The target is an AlpA family transcriptional regulator from Actinomycetes.

Target sequence: MTASTARDQLTVSQLCEELQISRSTFYEWRQKGRAPVCLVLPNGSLRIRRRDLDRWLATCEEAA

Starting antibody Fv, numbered sequentially along each chain: VH: EVKLVESGGGLVKPGGSLKLSCAASGFKLENRFMSWVRQTPEKRLEWVATIHPFGDIDYSLDSVKGRFTFFRDNARNTLYLQMSSLRSEDTAMYFCSRISLRRNRYYWGQGTLVTVSS VL: DVLMTQTPLSLPVGLGDQASISCRSSQSLTKSNGFINFEWYLQKPGQSPKLLIYKVSNRASGVPDRFSGSGSGTDFTLKISRVEAEDLGVYYCFQRLFTPRTFGGGTKLEIK

Modelled complex:
């Protein structure tokens, strides 16, 4: 059994706190295909893996 | 090295307009979290706005909404702040900043001075 | 607007002394999930501000371990265990939980 901790997967609220964005900004980005990769749980709620957030941030923060 | 250089500050009368530039080097500006922060003559710091990836603007100061607009020119690797309807309260040193959330580090320019006076 | 009140306004110290700077917010900065969006900045003479501490107690990259932050709710403290000449300048607390995001008025750390 390999359990993901809460820090390995983020809720949308936790992601927005880390990115310092509103939830509406996040959903707008997702609608436009610009948000980090999301896991869609059976109940429809979203989770974001830490590695996918880091990968997404790298595209926004990579040095020249 | 990461470097930010602000320019375009100067003396302007109330009601006037001014366009500030933040030229970036050592990284590509495209899709970066960027911000503008100003420091008044009394040395108070005010967070003006955060410019999100993809162009969304998170205005911190309500007093600048409708008067300040922000945009990137990726070809020139430069962030712009267009100011209009300037007021004496807008007198400040204006800094642009790159936010690195992965590294928990902020990179700052040296600032450009805007003076709004009759 | 969340008012951030720093004390003291000026803090004269001898090199090697301990220093303590307080910041009080007009509203609690602790979210129900425990995250606190509270930071300390240092502005050295003639320079732009630099992030020193984020999320109350985490040192930013390159910040010496003689700096420590603590606090919760409305009361926050920055401590410098052994002041060096390079630590002189103005320290600002900052909250980014509420809009507008607001800084404290600053505390000038200077040689007595």
């Amino acid at each position: 059994m390999t359990a993901s901790t809460a820090r390995d997967q983020l809720t949308v609220s936790q992601l927005c706190e880390e990115l310092q964005i509103s939830r509406s900004t996040f959903y707008e980005w997702r609608q436009k295909g610009r948000a980090p990769v999301c896991l869609v749980l059976p109940n429809g709620s979203l989770r974001i893996r830490r590695r996918d957030l880091d990968r997404w941030l790298a595209t926004c923060e990579e040095a020249a | 090295e990461v470097k930010l250089v602000e320019s375009g500050g100067g003396l302007v009368k109330p009601g006037g307009s001014l366009k500030l530039s933040c030229a970036a080097s050592g990284f590509k500006l495209e899709n970066r979290f960027m911000s503008w922060v100003r420091q008044t003559p009394e040395k108070r710091l005010e967070w003006v706005a955060t410019i999100h990836p993809f162009g969304d603007i998170d205005y911190s100061l309500d007093s600048v909404k409708g008067r300040f607009t922000f945009f990137r020119d990726n070809a020139r690797n430069t962030l712009y702040l267009q100011m209009s309807s300037l007021r004496s309260e807008d007198t400040a040193m204006y800094f642009c900043s790159r936010i690195s959330l992965r590294r928990n580090r902020y990179y700052w320019g040296q600032g450009t001075l805007v003076t709004v006076s009759s | 607007d969340v008012l951030m009140t720093q004390t003291p306004l000026s803090l004269p110290v001898g090199l090697g002394d301990q220093a303590s700077i307080s910041c009080r917010s007009s509203q609690s900065l602790t979210k129900s999930n425990g995250f606190i969006n509270f930071e300390w900045y240092l502005q050295k003479p003639g320079q732009s501000p630099k992030l020193l501490i984020y999320k109350v107690s985490n040192r930013a990259s390159g910040v010496p371990d003689r700096f420590s932050g603590s606090g919760s709710g409305t009361d926050f403290t920055l401590k410098i265990s052994r002041v060096e000449a390079e630590d002189l300048g103005v320290y600002y607390c900052f909250q980014r939980l509420f809009t507008p995001r607001t800084f404290g008025g600053g505390t000038k750390l200077e040689i007595k």

All structures and changes in binding described here are computational predictions, and none is confirmed by measurement.

## Step 1

Judged against the starting design, heavy F54H/R102P with light N33P confers diminished predicted binding. Beforehand, heavy F54 in CDR-H2 rests against target W29, R34 and W56, and light N33 in CDR-L1 hydrogen-bonds to target E17. Heavy R102 in CDR-H3 contacts target L57, A58 and E61, bonding to the last through its backbone. The variant cannot be placed reliably, so lost aromatic packing and distortion by proline are only possible causes.

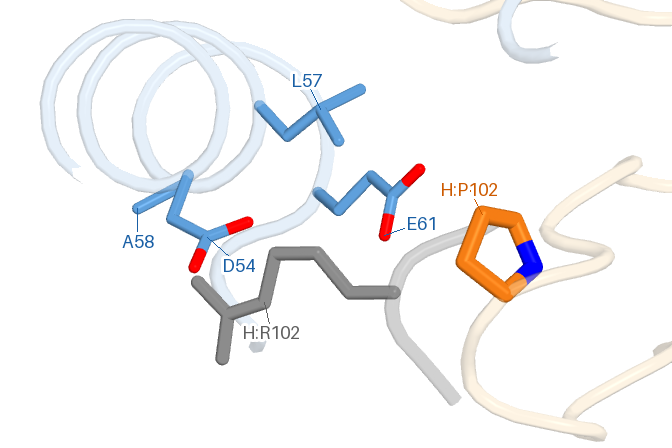
Heavy R102P overlaid on the earlier pose near target L57, A58 and E61, with the old side chain gray, the new one orange and target residues blue. Each close-up shows one of several predicted models, with close polar atoms joined by dashes; a bond that most other predictions lack is treated as absent in the text.

## Step 2

If heavy G26E/S100D/L101M is made, predicted binding is comparable, and the starting design is retained. In CDR-H3, D100 replaces a hydrogen bond to target E61 with a nearby like charge, while M101 keeps target L19 but trades L57 for Q20. Several backbone bonds involving E61 disappear, and heavy position 26 remains peripheral. The contacts do not explain why these losses cost so little.

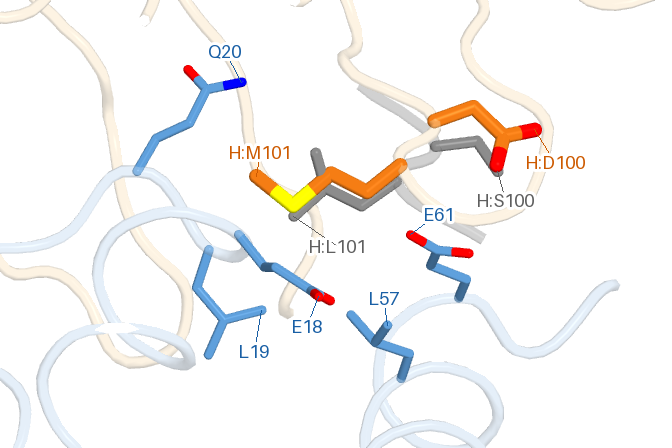
Heavy S100D/L101M beside target L19, Q20, L57 and E61.

## Step 3

Consider heavy S100L/Y106V with light N33S, which tends to improve modelled binding and becomes the working design. Heavy L100 packs against target E61 where serine formed a hydrogen bond. Light S33 gives up the bond to target E17 and only grazes Q14, and heavy position 106 has no stable contact in either form. Leucine may suit the aliphatic part of the glutamate, although its contribution is not isolated.

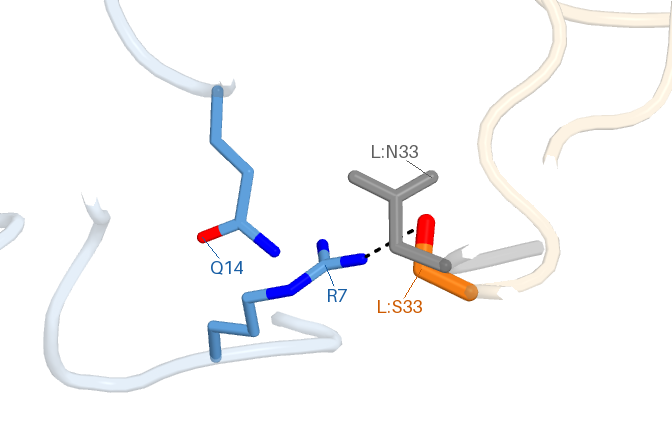
Light N33S near target R7 and Q14, with the old binder overlaid on the new pose.

## Step 4

Consider heavy N31Y/P53M/L101N. Relative to the working design, predicted affinity is greatly lowered. Heavy P53 originally sits against target C60, which heavy N31 only brushes, and heavy L101 covers target L19 and L57. No dependable pose emerges. Two larger residues may crowd C60, and asparagine may be too short and polar to cover the leucines.

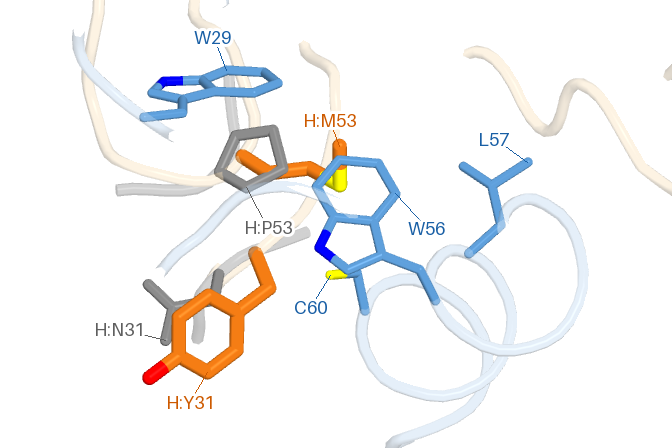
Heavy N31Y/P53M around target W29, W56, L57 and C60.

## Step 5

Against the working design, heavy L100N/R102Q with light F35N confers weaker predicted binding. The substitutions remove the leucine on target E61, the phenylalanine on target E18, and an arginine that lies along target L57 and A58 and forms a salt bridge with E62. Neutral amides plausibly supply less packing and no charge pairing, but the variant's placement is too uncertain to show this.

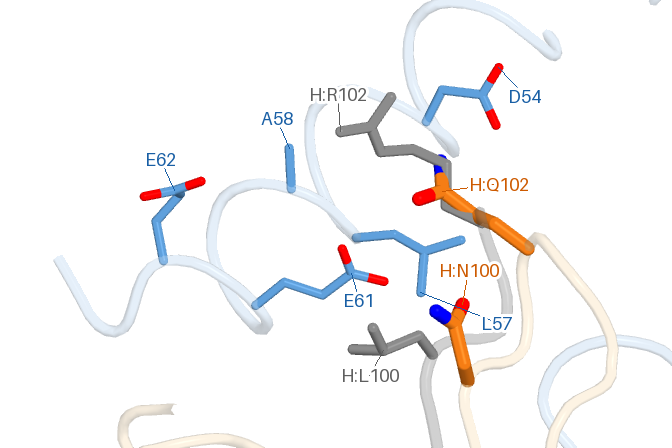
Heavy L100N/R102Q near target L57, A58, E61 and E62.

## Step 6

If heavy F33V/P53F/F54E is made, binding is expected to be much poorer. In the working design these residues cover a largely hydrophobic patch: heavy F33 in CDR-H1 meets target W56 and C60, heavy P53 meets C60, and heavy F54 meets W29 and R34. The new contacts are unresolved, but shrinking one ring, replacing another with a carboxylate and enlarging the proline probably spoils the fit.

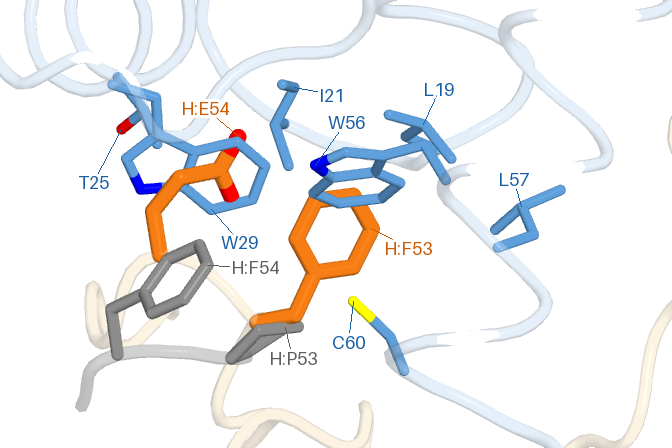
Heavy P53F/F54E superimposed on the earlier pose, near target W29, W56 and C60.

## Step 7

Consider heavy F27K/F54R/L101K with light R101Y, which worsens computed binding sharply and leaves no trustworthy pose. Heavy F27 has no stable target contact to lose, whereas light R101 in CDR-L3 hydrogen-bonds to target Q20. Lysine replaces the heavy-chain leucine on target L19 and L57. Arginine at heavy 54 could be repelled by target R34, though the four effects cannot be separated.

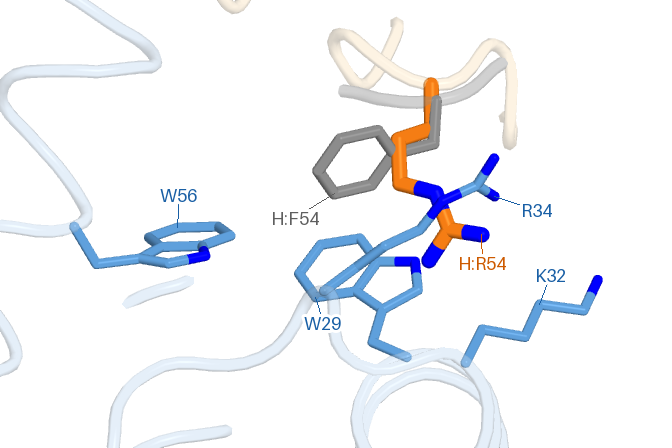
Heavy F54R superimposed on the earlier pose, beside target W29, K32, R34 and W56.

## Step 8

Consider heavy N31W/F54W/L101E with light L97T. Predicted affinity falls far below that of the working design. Heavy N31 and light L97 previously only skim target C60 and Q20, respectively. Without a credible model of the complex, explanation is tentative: glutamate at heavy 101 would bring negative charge near target E18 and E61, and tryptophan at heavy 54 may fit poorly against target W29 and R34.

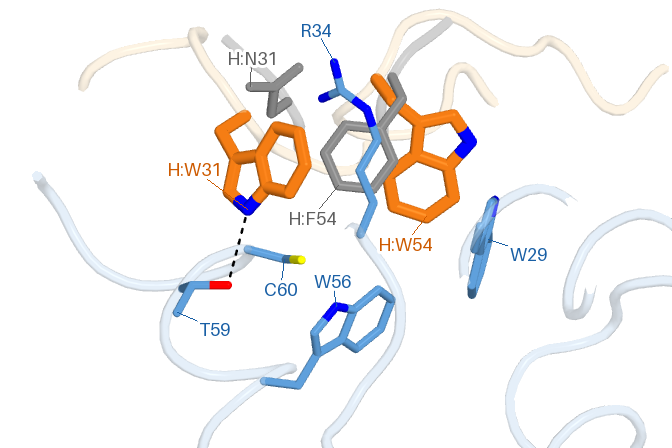
Heavy N31W/F54W near target W29, R34, W56 and C60.

## Step 9

Judged against the working design, heavy H52T/D56P/L101W with light N37Y confers greatly improved predicted binding, and all four substitutions are carried forward. Heavy W101 retains target L19, L57 and the backbone bond to E61 while also reaching Q20. Light Y37 in CDR-L1 exchanges a bond to the backbone of target E17 for packing against E17 and E18.

In CDR-H2, the smaller T52 leaves target Q20, I21 and W29 for T25, and P56 replaces a hydrogen bond to target W29 with packing along T25, E28 and W29. That tryptophan also gains contact with heavy F33 and a bond to the backbone of heavy P53. Broader packing on this helix, with removal of an aspartate near target E28, may underlie the gain, but no single substitution can be credited.

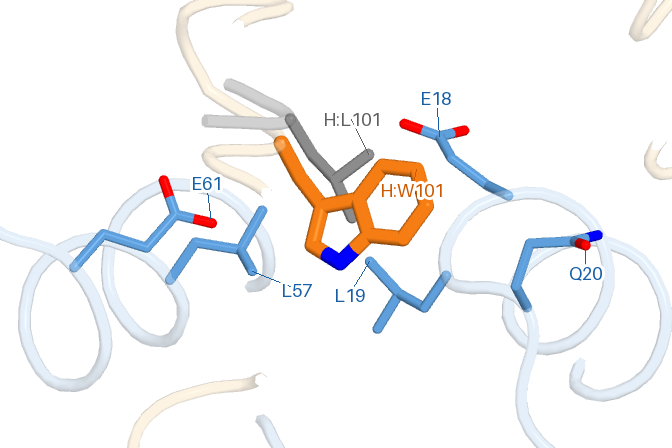
Heavy L101W among target E18, L19, Q20, L57 and E61.

## Step 10

If heavy F54K/L100H and light Y37N/R96Y are introduced, predicted binding is far poorer. They remove the heavy-chain ring on target W29, R34 and W56, the leucine on target E61, the tyrosine on target E17 and E18, and an arginine bonded to target E18 and Q20. The variant has no well-defined pose. Lost packing and a lysine close to target R34 are plausible causes.

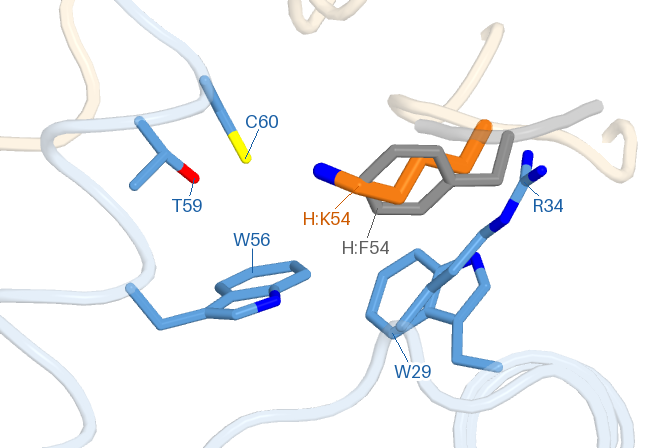
Heavy F54K beside target W29, R34, W56 and C60.

## Step 11

Consider heavy T52M/W101F with light Y37N, which markedly worsens modelled binding. Heavy M52 contacts target I21 instead of T25, and heavy F101 keeps target L19 and L57 but misses Q20. Light N37 recovers its bond to the target E17 backbone at the expense of tyrosine's packing. Heavy F33 and P56 also lose target W29 and T25, respectively, suggesting that the fit reached in step 9 is partly undone.

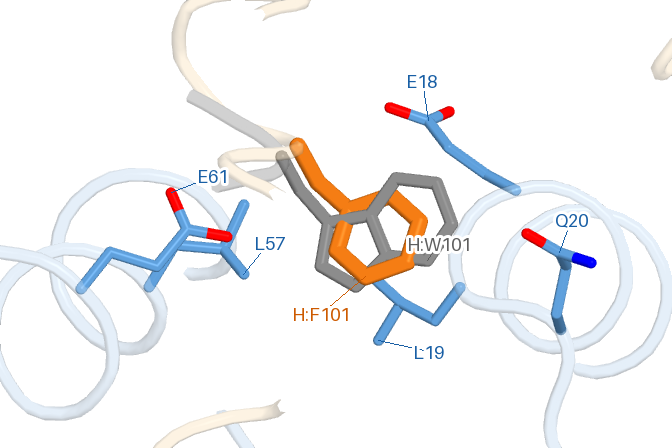
Heavy W101F near target L19, Q20, L57 and E61.

## Step 12

Consider heavy P53L with light R96S/R101K. Relative to the working design, computed affinity is greatly lowered. Heavy L53 preserves the proline's contacts and adds target W56, but heavy F33 loses that same residue. In CDR-L3, S96 bonds to target Q20 but not E18, and K101 scarcely reaches Q20, which arginine held through both backbone and side chain. Displacement at W56 and a looser hold on Q20 may both contribute.

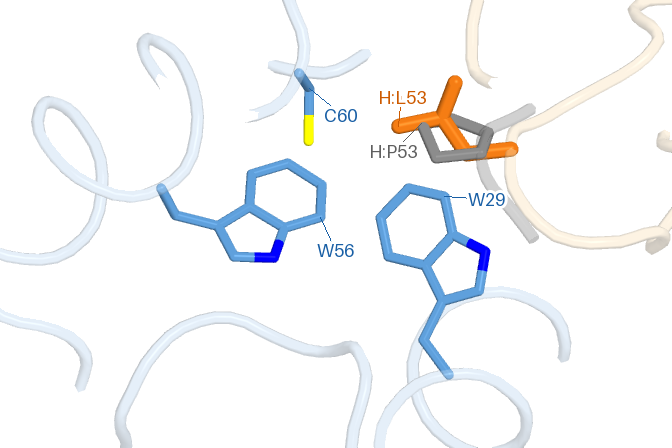
Heavy P53L against target W29, W56 and C60.

## Step 13

Compared with the working design, heavy N31I/T52Y/D58Y confers much weaker predicted binding. Heavy I31 packs against target C60, heavy Y58 preserves the aspartate's hydrogen bonds to target S22 and T25, and heavy Y52 spreads over target L19, Q20, I21 and W29. However, heavy F33 and P53 both lose W29. The bulky residue at heavy 52 may gain its contacts by displacing more valuable ones.

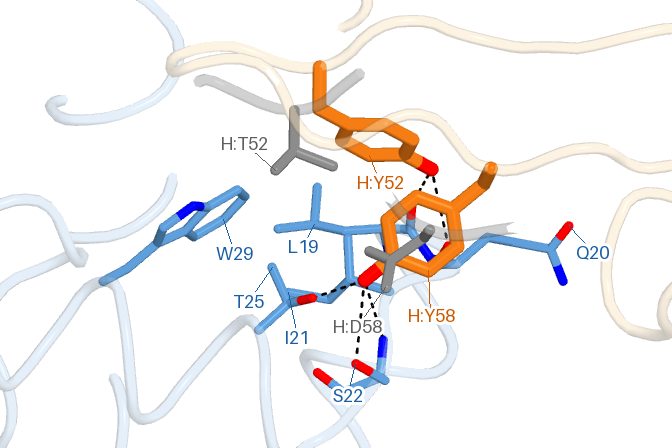
Heavy T52Y/D58Y beside target L19, Q20, I21, S22, T25 and W29.

## Step 14

If heavy P53F/L100N is made with light F35I, binding is expected to be poorer. The pose shifts, and heavy F53 reaches target W56 but lacks the backbone bond to W29. Heavy N100 only grazes target E61, while light position 35 stays marginal. As in step 12, enlarging heavy 53 coincides with heavy F33 losing target W56, which suggests that compact proline leaves room for its neighbor.

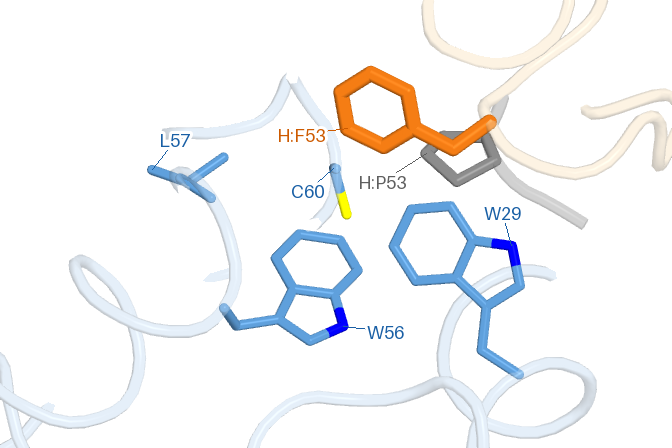
Heavy P53F near target W29, W56, L57 and C60.

## Step 15

Consider heavy F33M/W101R/R102N, which worsens predicted binding substantially. Heavy M33 loses the aromatic packing against target W29 and W56. In CDR-H3, R101 makes only glancing contacts and N102 no stable ones, so both backbone bonds to target E61 vanish, as does the packing of heavy L100. Two anchoring regions appear to loosen together, and the loss cannot be assigned to one substitution.

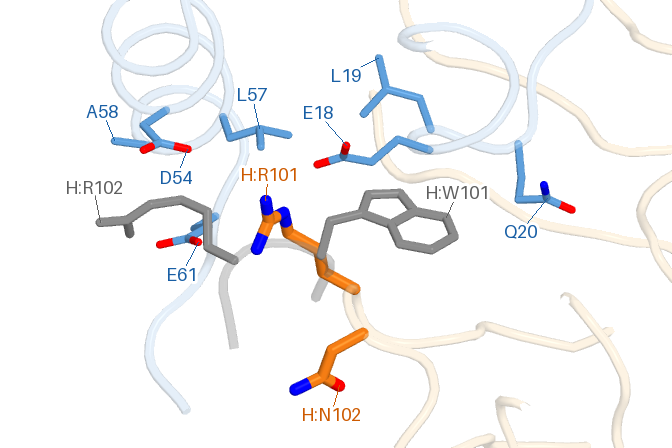
Heavy W101R/R102N near target L19, Q20, L57, A58 and E61.

## Step 16

Consider heavy W101R with light K31S/R96S. Predicted affinity is raised, and this variant becomes the working design. With heavy F33 and R102 present, heavy R101 lies against target L19 and Q20 and keeps the backbone bond to E61, although it gives up L57. Its long aliphatic segment may replace part of the tryptophan's surface.

Light S31 hydrogen-bonds to target E17, where lysine had no stable contact, and light S96 loses target E18 but bonds to Q20 through both backbone and side chain. Heavy W101R and light R96S each appeared in a much poorer variant earlier, so those outcomes probably depend on the accompanying substitutions.

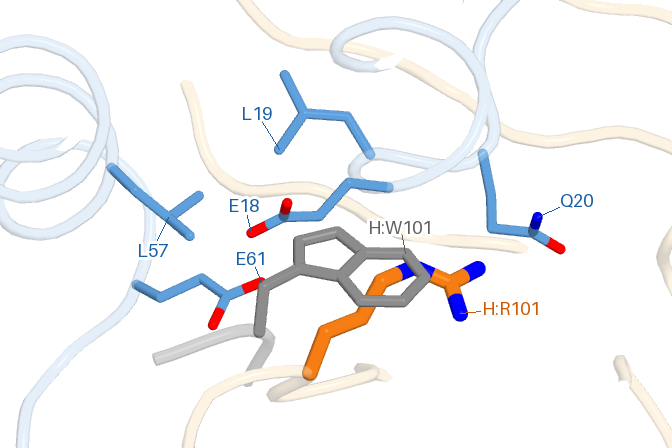
Heavy W101R among target E18, L19, Q20, L57 and E61.

## Step 17

Judged against the working design, heavy I99K/R101W with light R101K confers no clear change in predicted binding and is not retained. Heavy W101 regains target L57 in place of Q20, heavy K99 remains marginal, and light K101 keeps the bond to the target Q20 backbone. Light Y37 recovers target E18 while light S31 loses E17, so gains and losses may roughly cancel.

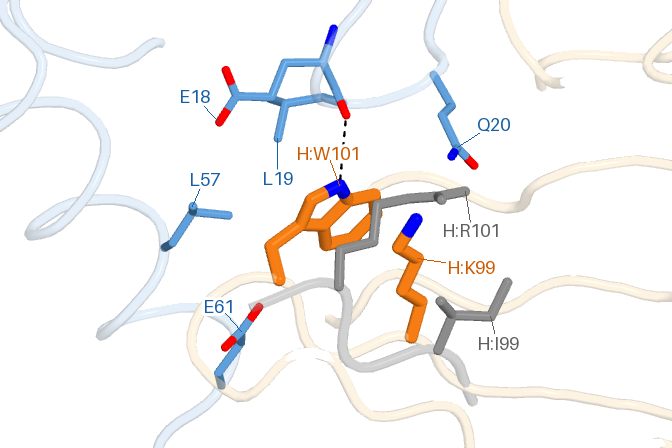
Heavy I99K/R101W beside target L19, Q20, L57 and E61.

## The resulting design and the target's preferences

The best design is that of step 16, which has a confidently modelled interface and is predicted to bind far better than the start. It carries heavy H52T/D56P/S100L/L101R/Y106V and light K31S/N33S/N37Y/R96S.

Final sequence: VH: EVKLVESGGGLVKPGGSLKLSCAASGFKLENRFMSWVRQTPEKRLEWVATITPFGPIDYSLDSVKGRFTFFRDNARNTLYLQMSSLRSEDTAMYFCSRILRRRNRVYWGQGTLVTVSS VL: DVLMTQTPLSLPVGLGDQASISCRSSQSLTSSSGFIYFEWYLQKPGQSPKLLIYKVSNRASGVPDRFSGSGSGTDFTLKISRVEAEDLGVYYCFQSLFTPRTFGGGTKLEIK

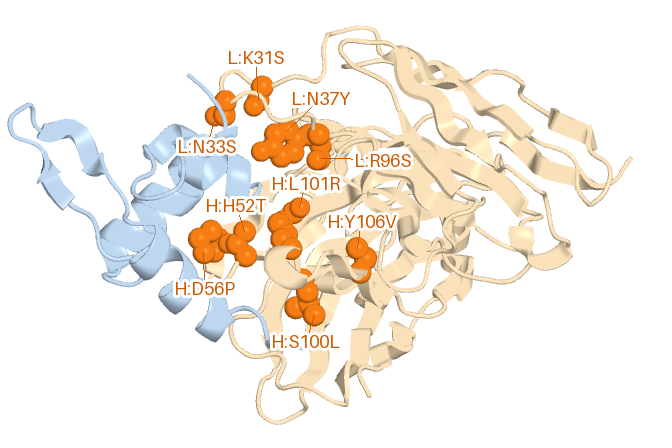
The final complex, with the target pale blue, the binder pale orange and side chains that differ from the start as orange spheres.

Because every step combines substitutions, preferences at single positions remain inferences. The predictions favor phenylalanines at heavy 33 and 54 and proline at heavy 53 over the patch formed by target W29, W56 and C60. Beside it, they favor compact threonine and proline at heavy 52 and 56 along the helix bearing target T25, with heavy D58 bonding to target S22 and T25.

In CDR-H3, the favored arrangement has leucine at 100, tryptophan or arginine at 101 covering target L19, and arginine at 102 on target L57, with backbone bonds from the last two to target E61. The light chain serves target E17 and Q20, through tyrosine at 37 and hydrogen bonds from S31, S96 and R101.

The predictions disfavor combinations that enlarge heavy 52 or 53, replace the phenylalanine at heavy 33 or 54, put asparagine or glutamate at heavy 101, or remove heavy R102 or light Y37. Added contacts appear to help most when they leave the packing around target W29 and W56 intact.